# Mutating an antibody Fv against an S100-Z-like protein

The target was protein S100-Z-like from Pseudophryne corroboree.

Target sequence: MPTQLETALEEMIAVFYEFSKQEGNQNLLTKGELQKLLQEELKLPEWTQKDPSYVDIILKTVDENKDGQVSFEEYAKLVSRLIQSYHDFNQ

Starting Fv, numbered sequentially along each chain (H: heavy, L: light; target residues carry no prefix): VH: EVQLVESGGGLVQPGGSLRLSCAASGFTIDFYFMHWVRQAPGKGLEWVAYILEEAGHTSYADSVKGRFTISADTSKNTAYLQMNSLRAEDTAVYYCARDKYSLLLALVLAYWGQGTLVTVSS VL: DIQMTQSPSSLSASVGDRVTITCRASQSIESFLAWYQQKPGKAPKLLIYSANRLASGVPSRFSGSGSGTDFTLTISSLQPEDFATYYCQQGYTLPITFGQGTKVEIK

The predicted pose of the binder on its target:
């Protein structure tokens, strides 16, 4: 049986591919797929869901090769920042 | 530990200018939405502006648009509020605050500075 | 803009009392509601976010409930350090708006 940490990692990986498989290259998130991932997997305020500039903000911070798509490696960096933010908040 | 320290408040005449500073420690400001919130004497809280320096993104309340400018200097880990064309109704304690999460604007003000008083009076 | 209306504006209570403060939004804000405590001469302190989630380091006697337009902050057994002004705040849309505050005073 997987450990608690292994289960959490498997779930985070599954979320990426759930959205990346919908269009084009199934190993990359398009801008649209990233937007859907954020909307469906995080509880965000209304303005972030309706303002297309918010997704551009995320892309600027994680899309290192600037091709407008997000690799799993770049997604992992986003997850790491979220973990760090939750951890810092609870200190 | 996260700390925010405001400075630069004081007495100024209507039409004057002031620049407020918010020195941050315990985190890197360019990765968080940083807010200014003000409180007029004996009154409630009013949101003023935010910045995410990493993305060059700012937003302002209508009451201050065109007069106030939020900015940041990442080398000093400090946010600023440049206040121009000051009016009597701008008299308030100005608080600097950090949003809850890095990168994600949650509109939850998790950490606050002590505040700095701005008095606009002839 | 979304208006936030708190009730009551002030109240007097004794140590040990159960205190309830309400907050009403002019339109649905789902669960994007925060509560802050402010003591004289001090900055506000986050108590509750997402309507019912307790912020780190906040005593469990504080709780929040509600969704949509109607929200409640409850202090189950008032302590001497809880005499303060309490503000609700919607985080659903910009501009961020706050309630007018509820002052809790010693009886």
């Amino acid at each position: 049986m997987p450990t608690q940490l292994e289960t959490a990692l498997e779930e985070m990986i599954a979320v990426f591919y759930e959205f990346s498989k919908q269009e084009g290259n199934q190993n990359l998130l398009t801008k649209g797929e990233l937007q859907k991932l954020l909307q469906e997997e995080l509880k965000l305020p209304e303005w972030t869901q309706k303002d297309p500039s918010y997704v551009d903000i995320i892309l600027k911070t994680v899309d290192e090769n600037k091709d407008g798509q997000v690799s799993f490696e770049e997604y992992a960096k986003l997850v790491s920042r979220l973990i760090q933010s939750y951890h810092d908040f609870n200190q | 530990e996260v700390q925010l320290v405001e400075s630069g408040g004081g007495l100024v005449q209507p039409g004057g200018s002031l620049r407020l500073s918010c020195a941050a420690s315990g985190f890197t400001i360019d990765f968080y939405f940083m807010h200014w919130v003000r409180q007029a004497p004996g009154k409630g809280l009013e949101w003023v502006a935010y910045i995410l320096e990493e993305a060059g993104h700012t937003s302002y309340a209508d009451s201050v648009k065109g007069r106030f400018t939020i900015s940041a200097d990442t080398s000093k880990n400090t946010a600023y509020l440049q206040m121009n064309s000051l009016r009597a109704e701008d008299t308030a304690v100005y608080y600097c605050a950090r949003d809850k999460y890095s990168l994600l604007l949650a509109l939850v003000l998790a950490y606050w500075g002590q505040g700095t008083l701005v008095t606009v009076s002839s | 803009d979304i208006q936030m209306t708190q009730s009551p504006s002030s109240l007097s209570a004794s140590v040990g009392d159960r205190v309830t403060i309400t907050c009403r939004a002019s339109q649905s804000i789902e669960s994007f509601l925060a509560w802050y405590q402010q003591k004289p001469g001090k900055a506000p302190k986050l108590l509750i976010y997402s309507a019912n989630r307790l912020a780190s380091g906040v005593p469990s006697r504080f709780s929040g409930s509600g969704s949509g337009t109607d929200f409640t902050l409850t202090i189950s057994s008032l302590q001497p350090e809880d005499f303060a002004t309490y503000y609700c705040q919607q985080g659903y849309t910009l501009p961020i708006t706050f309630g007018q505050g509820t002052k809790v005073e010693i009886k």

All structures and binding effects described here were predicted by a model, and none is an experimental finding.

## Round 1: L:Y92D

L:Y92, in CDR-L3, rested against E46 and shared backbone hydrogen bonding with it. The aspartate mutation left predicted binding about the same, so the starting design remained the baseline.

L:D92 kept those contacts and added bonds to the E46 and W47 backbone, while H:S102 lost its bond to S85. Gains and losses may have cancelled.

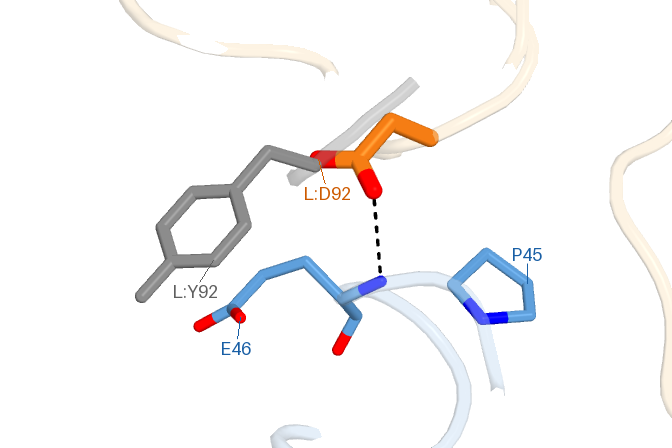
L:Y92D beside P45 and E46, with the old side chain gray, the new one orange and target residues blue. Only one of the repeated predictions is pictured each time, with dashes for its possible hydrogen bonds; the text follows the consensus of the predictions, so the two can differ.

## Round 2: H:L104S

H:L104, in CDR-H3, lay against the helical residues Y54 and L82. In the model, serine made the binder stickier toward the target, and this variant became the baseline.

H:S104 only grazed W47 and Y54. Since less contact did better, leucine may have been too bulky for the loop to settle comfortably.

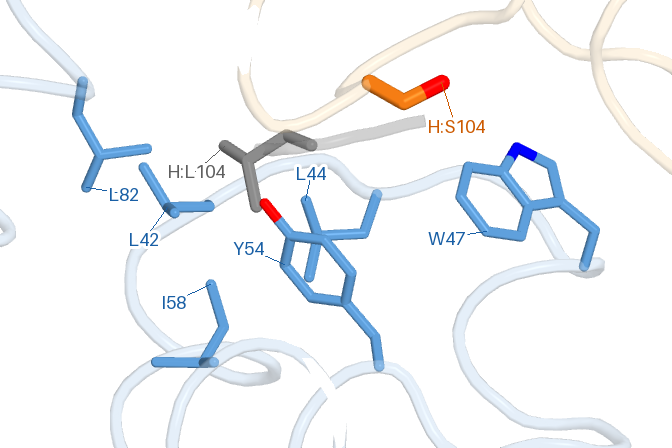
H:L104S among L42, L44, W47, Y54, I58 and L82.

## Round 3: L:F32Y

L:F32, in CDR-L1, covered L44 and P45 in a target loop. Tyrosine here appeared unfavorable to predicted binding and was dropped.

L:Y32 hydrogen-bonded to the K43 backbone and still met P45, but lost L44. The polar bond probably did not repay the lost hydrophobic contact.

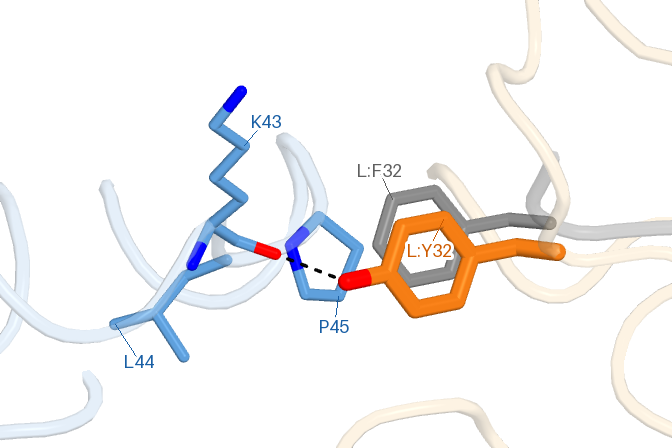
L:F32Y beside K43, L44 and P45.

## Round 4: L:R53E

L:R53, in CDR-L2, had no lasting contact with the target. With glutamate, modelled engagement waned, and the baseline stood.

L:E53 made no lasting contact either, but the pose moved. H:K100 and L:Y49 gained F89, while H:H57 lost P52, H:L103 its bond to Y54, and H:L105 its contact with L82. Placing a negative charge near D88 may have prompted the shift.

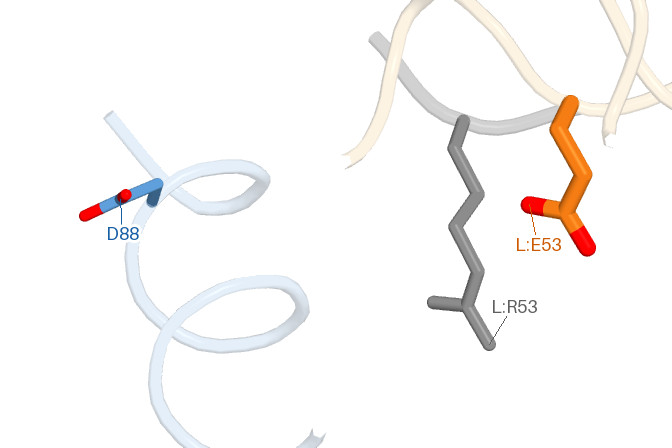
L:R53E with D88.

## Round 5: L:F32N+L:Y92R

L:F32 covered L44 and P45, while L:Y92 lay along P45 and E46, its backbone bonded to that of E46 and W47. With both mutations, binding was expected to fall far below the baseline, and the pair was discarded.

The model could not place the binder reliably, so new contacts could not be read. Removing both rings from this target loop may have left it poorly supported.

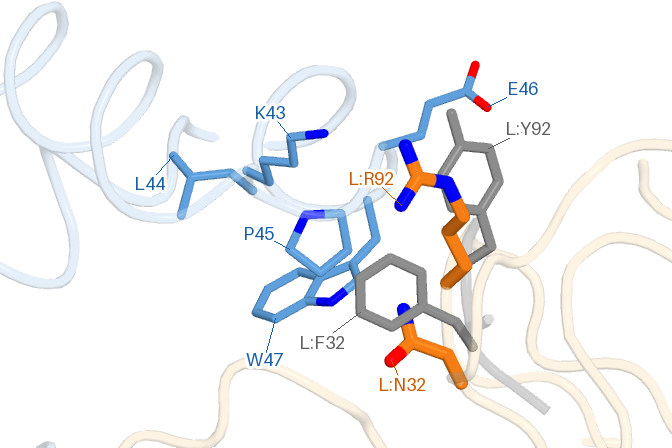
L:F32N+L:Y92R with K43, L44, P45, E46 and W47.

## Round 6: L:Y92R

Here only L:Y92, the ring beside P45 and E46, was replaced. Predicted binding trailed the baseline, which was retained.

L:R92 preserved the old contacts and formed a salt bridge with E46, to which L:T93 also hydrogen-bonded. These contacts did not explain the decline. Its smaller size than in round 5 did suggest that L:F32N had added harm there.

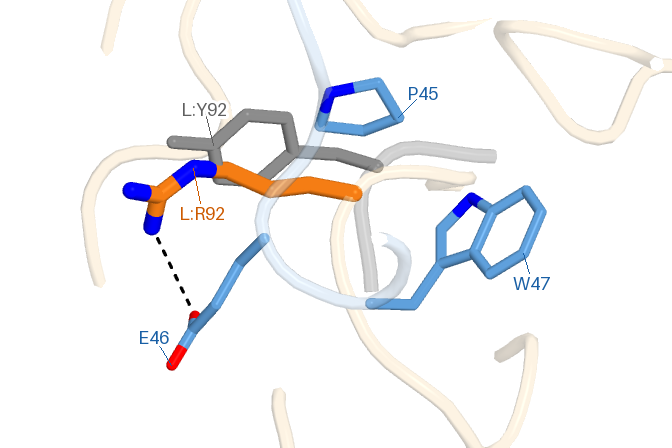
L:Y92R beside P45, E46 and W47.

## Round 7: L:Y92L

Leucine next took the place of L:Y92 along P45 and E46. It hurt predicted binding badly and was not kept.

No dependable pose emerged. Hydrophobicity alone seemed insufficient here, perhaps because leucine has neither a flat ring nor a polar group.

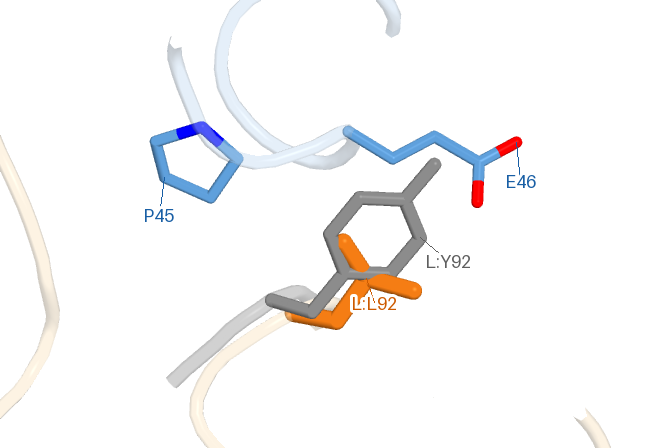
L:Y92L with P45 and E46.

## Round 8: H:L52I

H:L52, in CDR-H2, only brushed I57. Isoleucine made the modelled binder neither noticeably more nor less sticky, leaving the baseline in place.

H:I52 had no persistent target contact. Exchanging these similarly sized residues probably mattered little because neither reached far enough.

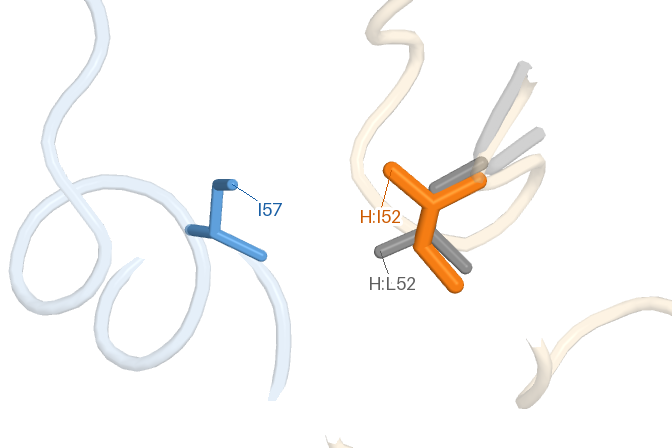
H:L52I near I57.

## Round 9: H:Y101Q

H:Y101, in CDR-H3, leaned on S85 in the target's last helix. Glutamine appeared favorable to predicted binding and joined H:L104S in the baseline.

H:Q101 hydrogen-bonded to both the side chain and backbone of S85 and touched F89. H:Y32 gained a bond to D88, and H:K100 met F89 and bonded to its backbone, although H:L105 lost L82. A flexible amide, able to donate and accept hydrogen bonds, probably suited this partly polar surface better than a ring.

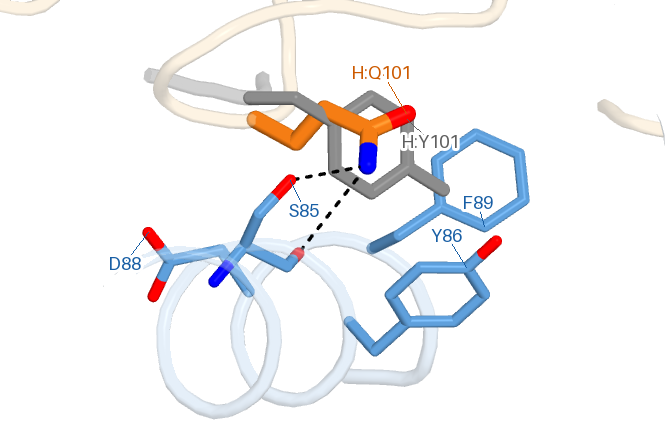
H:Y101Q beside S85, Y86, D88 and F89.

## Round 10: H:L103F

H:L103, in CDR-H3, touched I58 and bonded through its backbone to Y54. Computed engagement weakened with phenylalanine, so the baseline was unchanged.

H:F103 kept both contacts and reached T61, L78, R81 and L82. H:S102 gained a bond to D88 and H:S104 one to Y54, but H:Q101 lost its bond to the S85 backbone. The larger ring may have disturbed its neighbors, though the contacts gave no clear explanation.

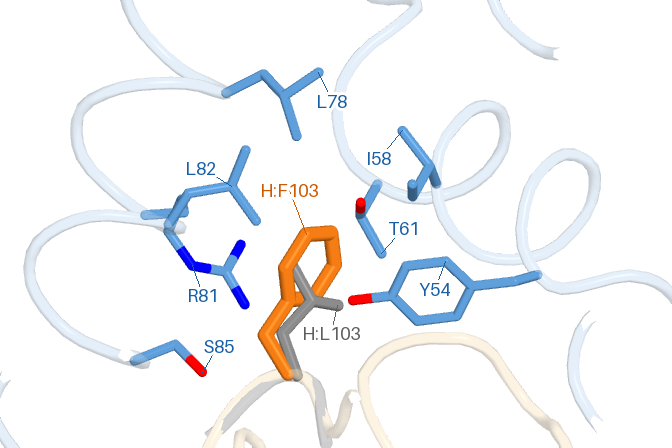
H:L103F among Y54, I58, T61, L78, R81, L82 and S85.

## Round 11: H:Y50N+L:L94I

H:Y50, in CDR-H2, skimmed W47, while L:L94, in CDR-L3, sat firmly against it. Once both were mutated, binding was expected to decrease, and neither mutation was kept.

L:I94 still met W47, but H:N50 made no stable contact. The tryptophan may have been less snugly enclosed, although neither mutation could be singled out.

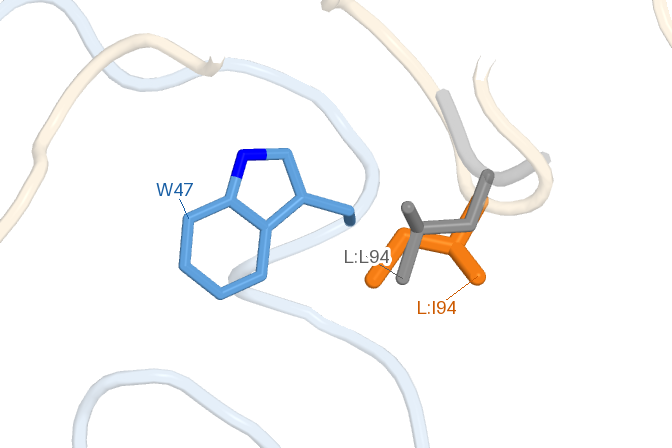
L:L94I beside W47.

## Round 12: H:L52W+H:L103F

H:L52 brushed I57, and H:L103 touched I58 and bonded to Y54. Predicted binding by the double mutant surpassed the baseline, and both mutations were carried forward.

H:W52 spread across Y54, I57 and I58. H:F103 met I58, L78, R81 and L82, with backbone bonds to Y54 and S85. H:L105 gained L44, while H:H57 lost P52.

Compared with round 10, the tryptophan turned a loss into a gain, probably by covering hydrophobic surface beyond the reach of leucine or isoleucine. H:L52W was never tested alone, so whether it needed H:F103 remained unknown.

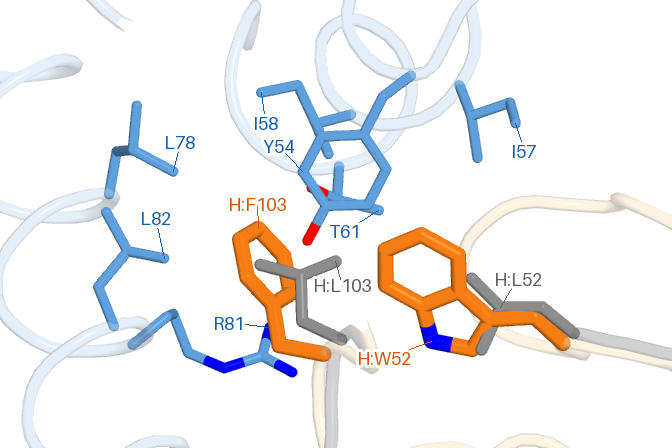
H:L52W+H:L103F among Y54, I57, I58, T61, L78, R81 and L82.

## Round 13: L:Y92V

L:Y92 still lay along P45 and E46, with backbone bonds to E46 and W47. Valine was predicted to damage binding severely and was set aside.

As with leucine, the model found no trustworthy arrangement. Branched, purely aliphatic side chains seemed ill suited to this loop contact.

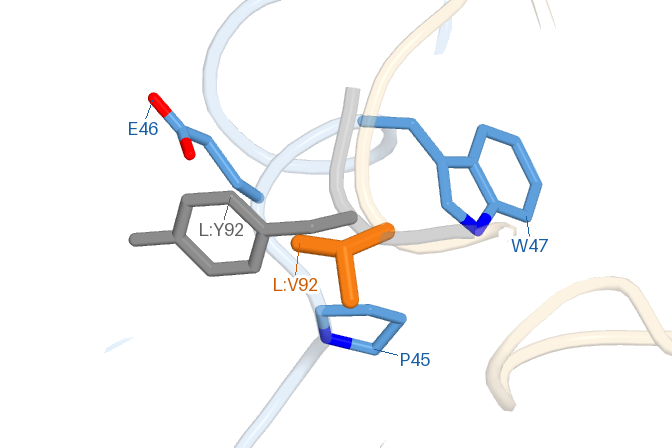
L:Y92V with P45, E46 and W47.

## Round 14: H:S104L

This mutation restored leucine where H:S104 lightly touched W47 and Y54. It made the modelled binder far less sticky, so serine stayed.

H:L104 reached L44, T48, Y54 and I58, while H:F103 gained T61 and H:L105 gained F89. However, H:W52 lost I58, and H:K100 and H:Q101 lost their bonds to the backbone of D88 and S85, respectively. In line with round 2, bulk here probably pushed neighbors out of better positions.

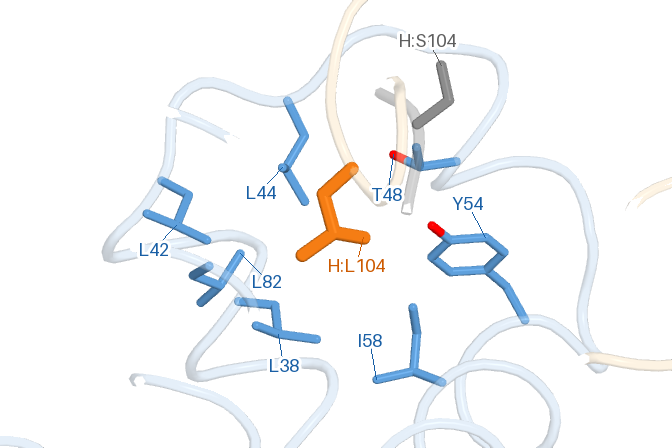
H:S104L with L38, L42, L44, T48, Y54, I58 and L82, the old binder laid onto the new pose.

## Round 15: H:S104L+L:Q27Y

H:S104 grazed W47 and Y54, and L:Q27, in CDR-L1, made glancing contact with E46. The pair appeared highly unfavorable to predicted binding and was discarded.

H:L104 met L44 and I58, while L:Y27 found no regular partner. The losses at H:W52, H:K100 and H:Q101 recurred. Leucine alone had already caused a large drop, so little could be concluded about L:Q27Y.

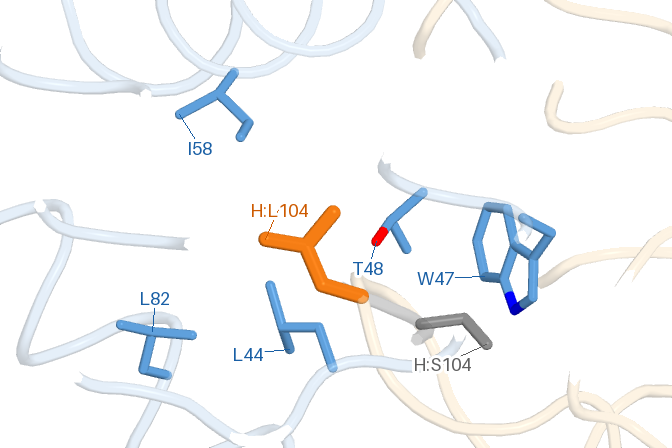
H:S104L among L44, W47, T48, I58 and L82.

## Round 16: H:L107F+L:F32Y

H:L107, in CDR-H3, pressed against W47, and L:F32 covered L44 and P45. Modelled engagement waned sharply with the two mutations, and the baseline held.

H:F107 kept W47, while L:Y32 again traded L44 for the K43 backbone. Despite gains at R81 and Y54, H:W52 lost I58 and H:Q101 lost its bonds to S85. L:F32Y had been unfavorable on an earlier baseline, but the share due to H:L107F was not isolated.

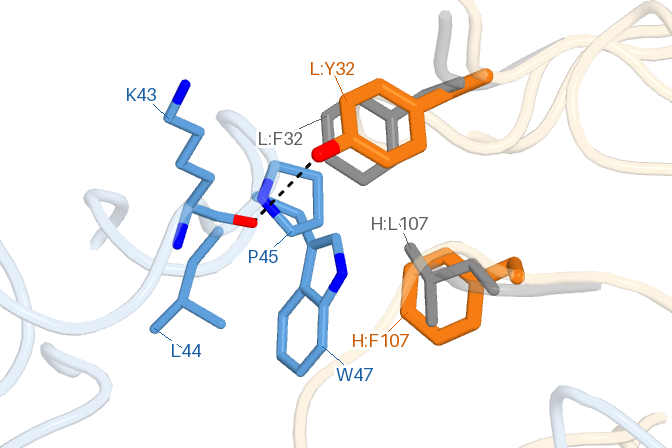
H:L107F+L:F32Y beside K43, L44, P45 and W47.

## Round 17: L:Y92N

Asparagine replaced L:Y92, the ring alongside P45 and E46. Binding was expected to stay roughly level, so tyrosine was retained.

L:N92 lost the ring's packing but preserved the backbone pairing with E46 and W47 and added a bond to the E46 backbone. As with aspartate, a short polar side chain may have compensated in a way that leucine and valine could not.

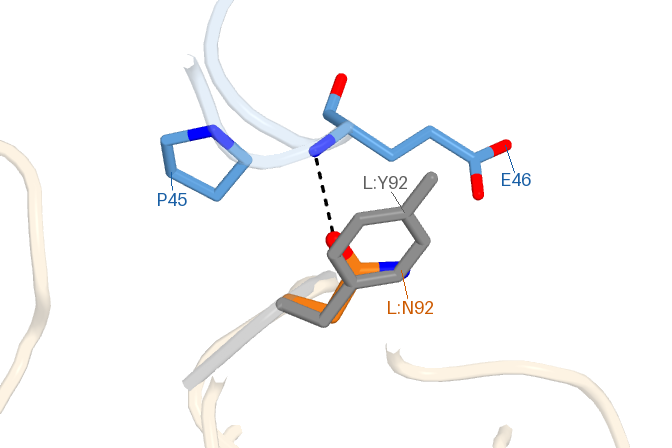
L:Y92N beside P45 and E46.

## Round 18: L:A55Q

L:A55, in CDR-L2, had no consistent target contact. Predicted binding with glutamine resembled that of the baseline, and the mutation was not adopted.

L:Q55 just reached the terminal Q91, while H:K100 lost bonds to the D88 and F89 backbone. These changes at the interface's edge apparently had little net effect.

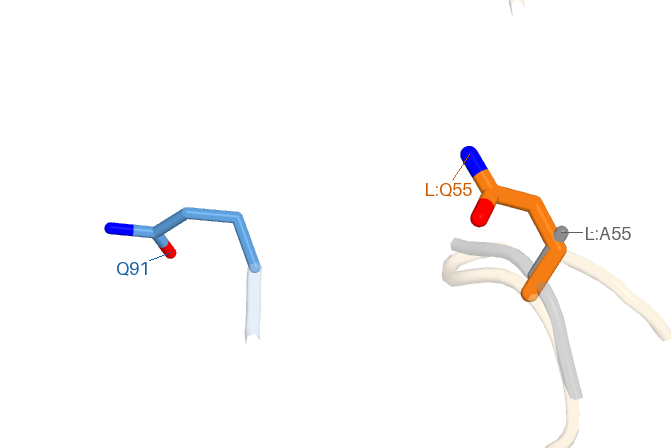
L:A55Q near Q91.

## The final design

The best design came from round 12 and carried H:L52W+H:Y101Q+H:L103F+H:L104S. Its predicted binding was far better than the starting design's, with moderate confidence in the modelled interface.

Final sequence: VH: EVQLVESGGGLVQPGGSLRLSCAASGFTIDFYFMHWVRQAPGKGLEWVAYIWEEAGHTSYADSVKGRFTISADTSKNTAYLQMNSLRAEDTAVYYCARDKQSFSLALVLAYWGQGTLVTVSS VL: DIQMTQSPSSLSASVGDRVTITCRASQSIESFLAWYQQKPGKAPKLLIYSANRLASGVPSRFSGSGSGTDFTLTISSLQPEDFATYYCQQGYTLPITFGQGTKVEIK

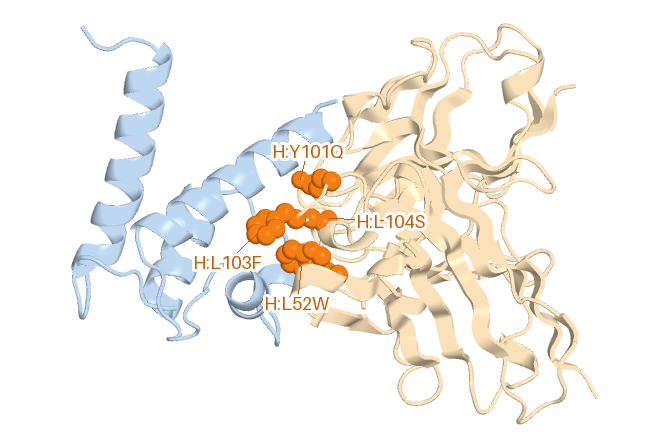
The final complex, with the target pale blue, the binder pale orange and side chains that differ from the start as orange spheres.

## What this target wants from a binder

The predictions favored broad hydrophobic coverage of the target's helices: H:W52 over Y54, I57 and I58, together with H:F103 against I58, L78, R81 and L82. Phenylalanine was unfavorable without the tryptophan. Next door, H:104 did best small, with serine preferred to leucine despite touching less.

Along the last helix, the model favored a flexible amide at H:101 bonding to S85. The final pose also used H:K100 and L:Y49 at F89, a salt bridge from H:E54 to R81, and a bond from L:R53 to N90.

Around L44 to W47, it favored phenylalanine at L:32 and backbone pairing from L:92, where tyrosine, aspartate and asparagine fared similarly. H:F33, H:L107 and L:L94 provided nonpolar surroundings for W47.

The predictions argued against leucine at H:104, tyrosine at L:32, glutamate at L:53, and arginine or especially leucine and valine at L:92. Extra contacts were no guarantee of better predicted binding, particularly when neighboring residues lost theirs.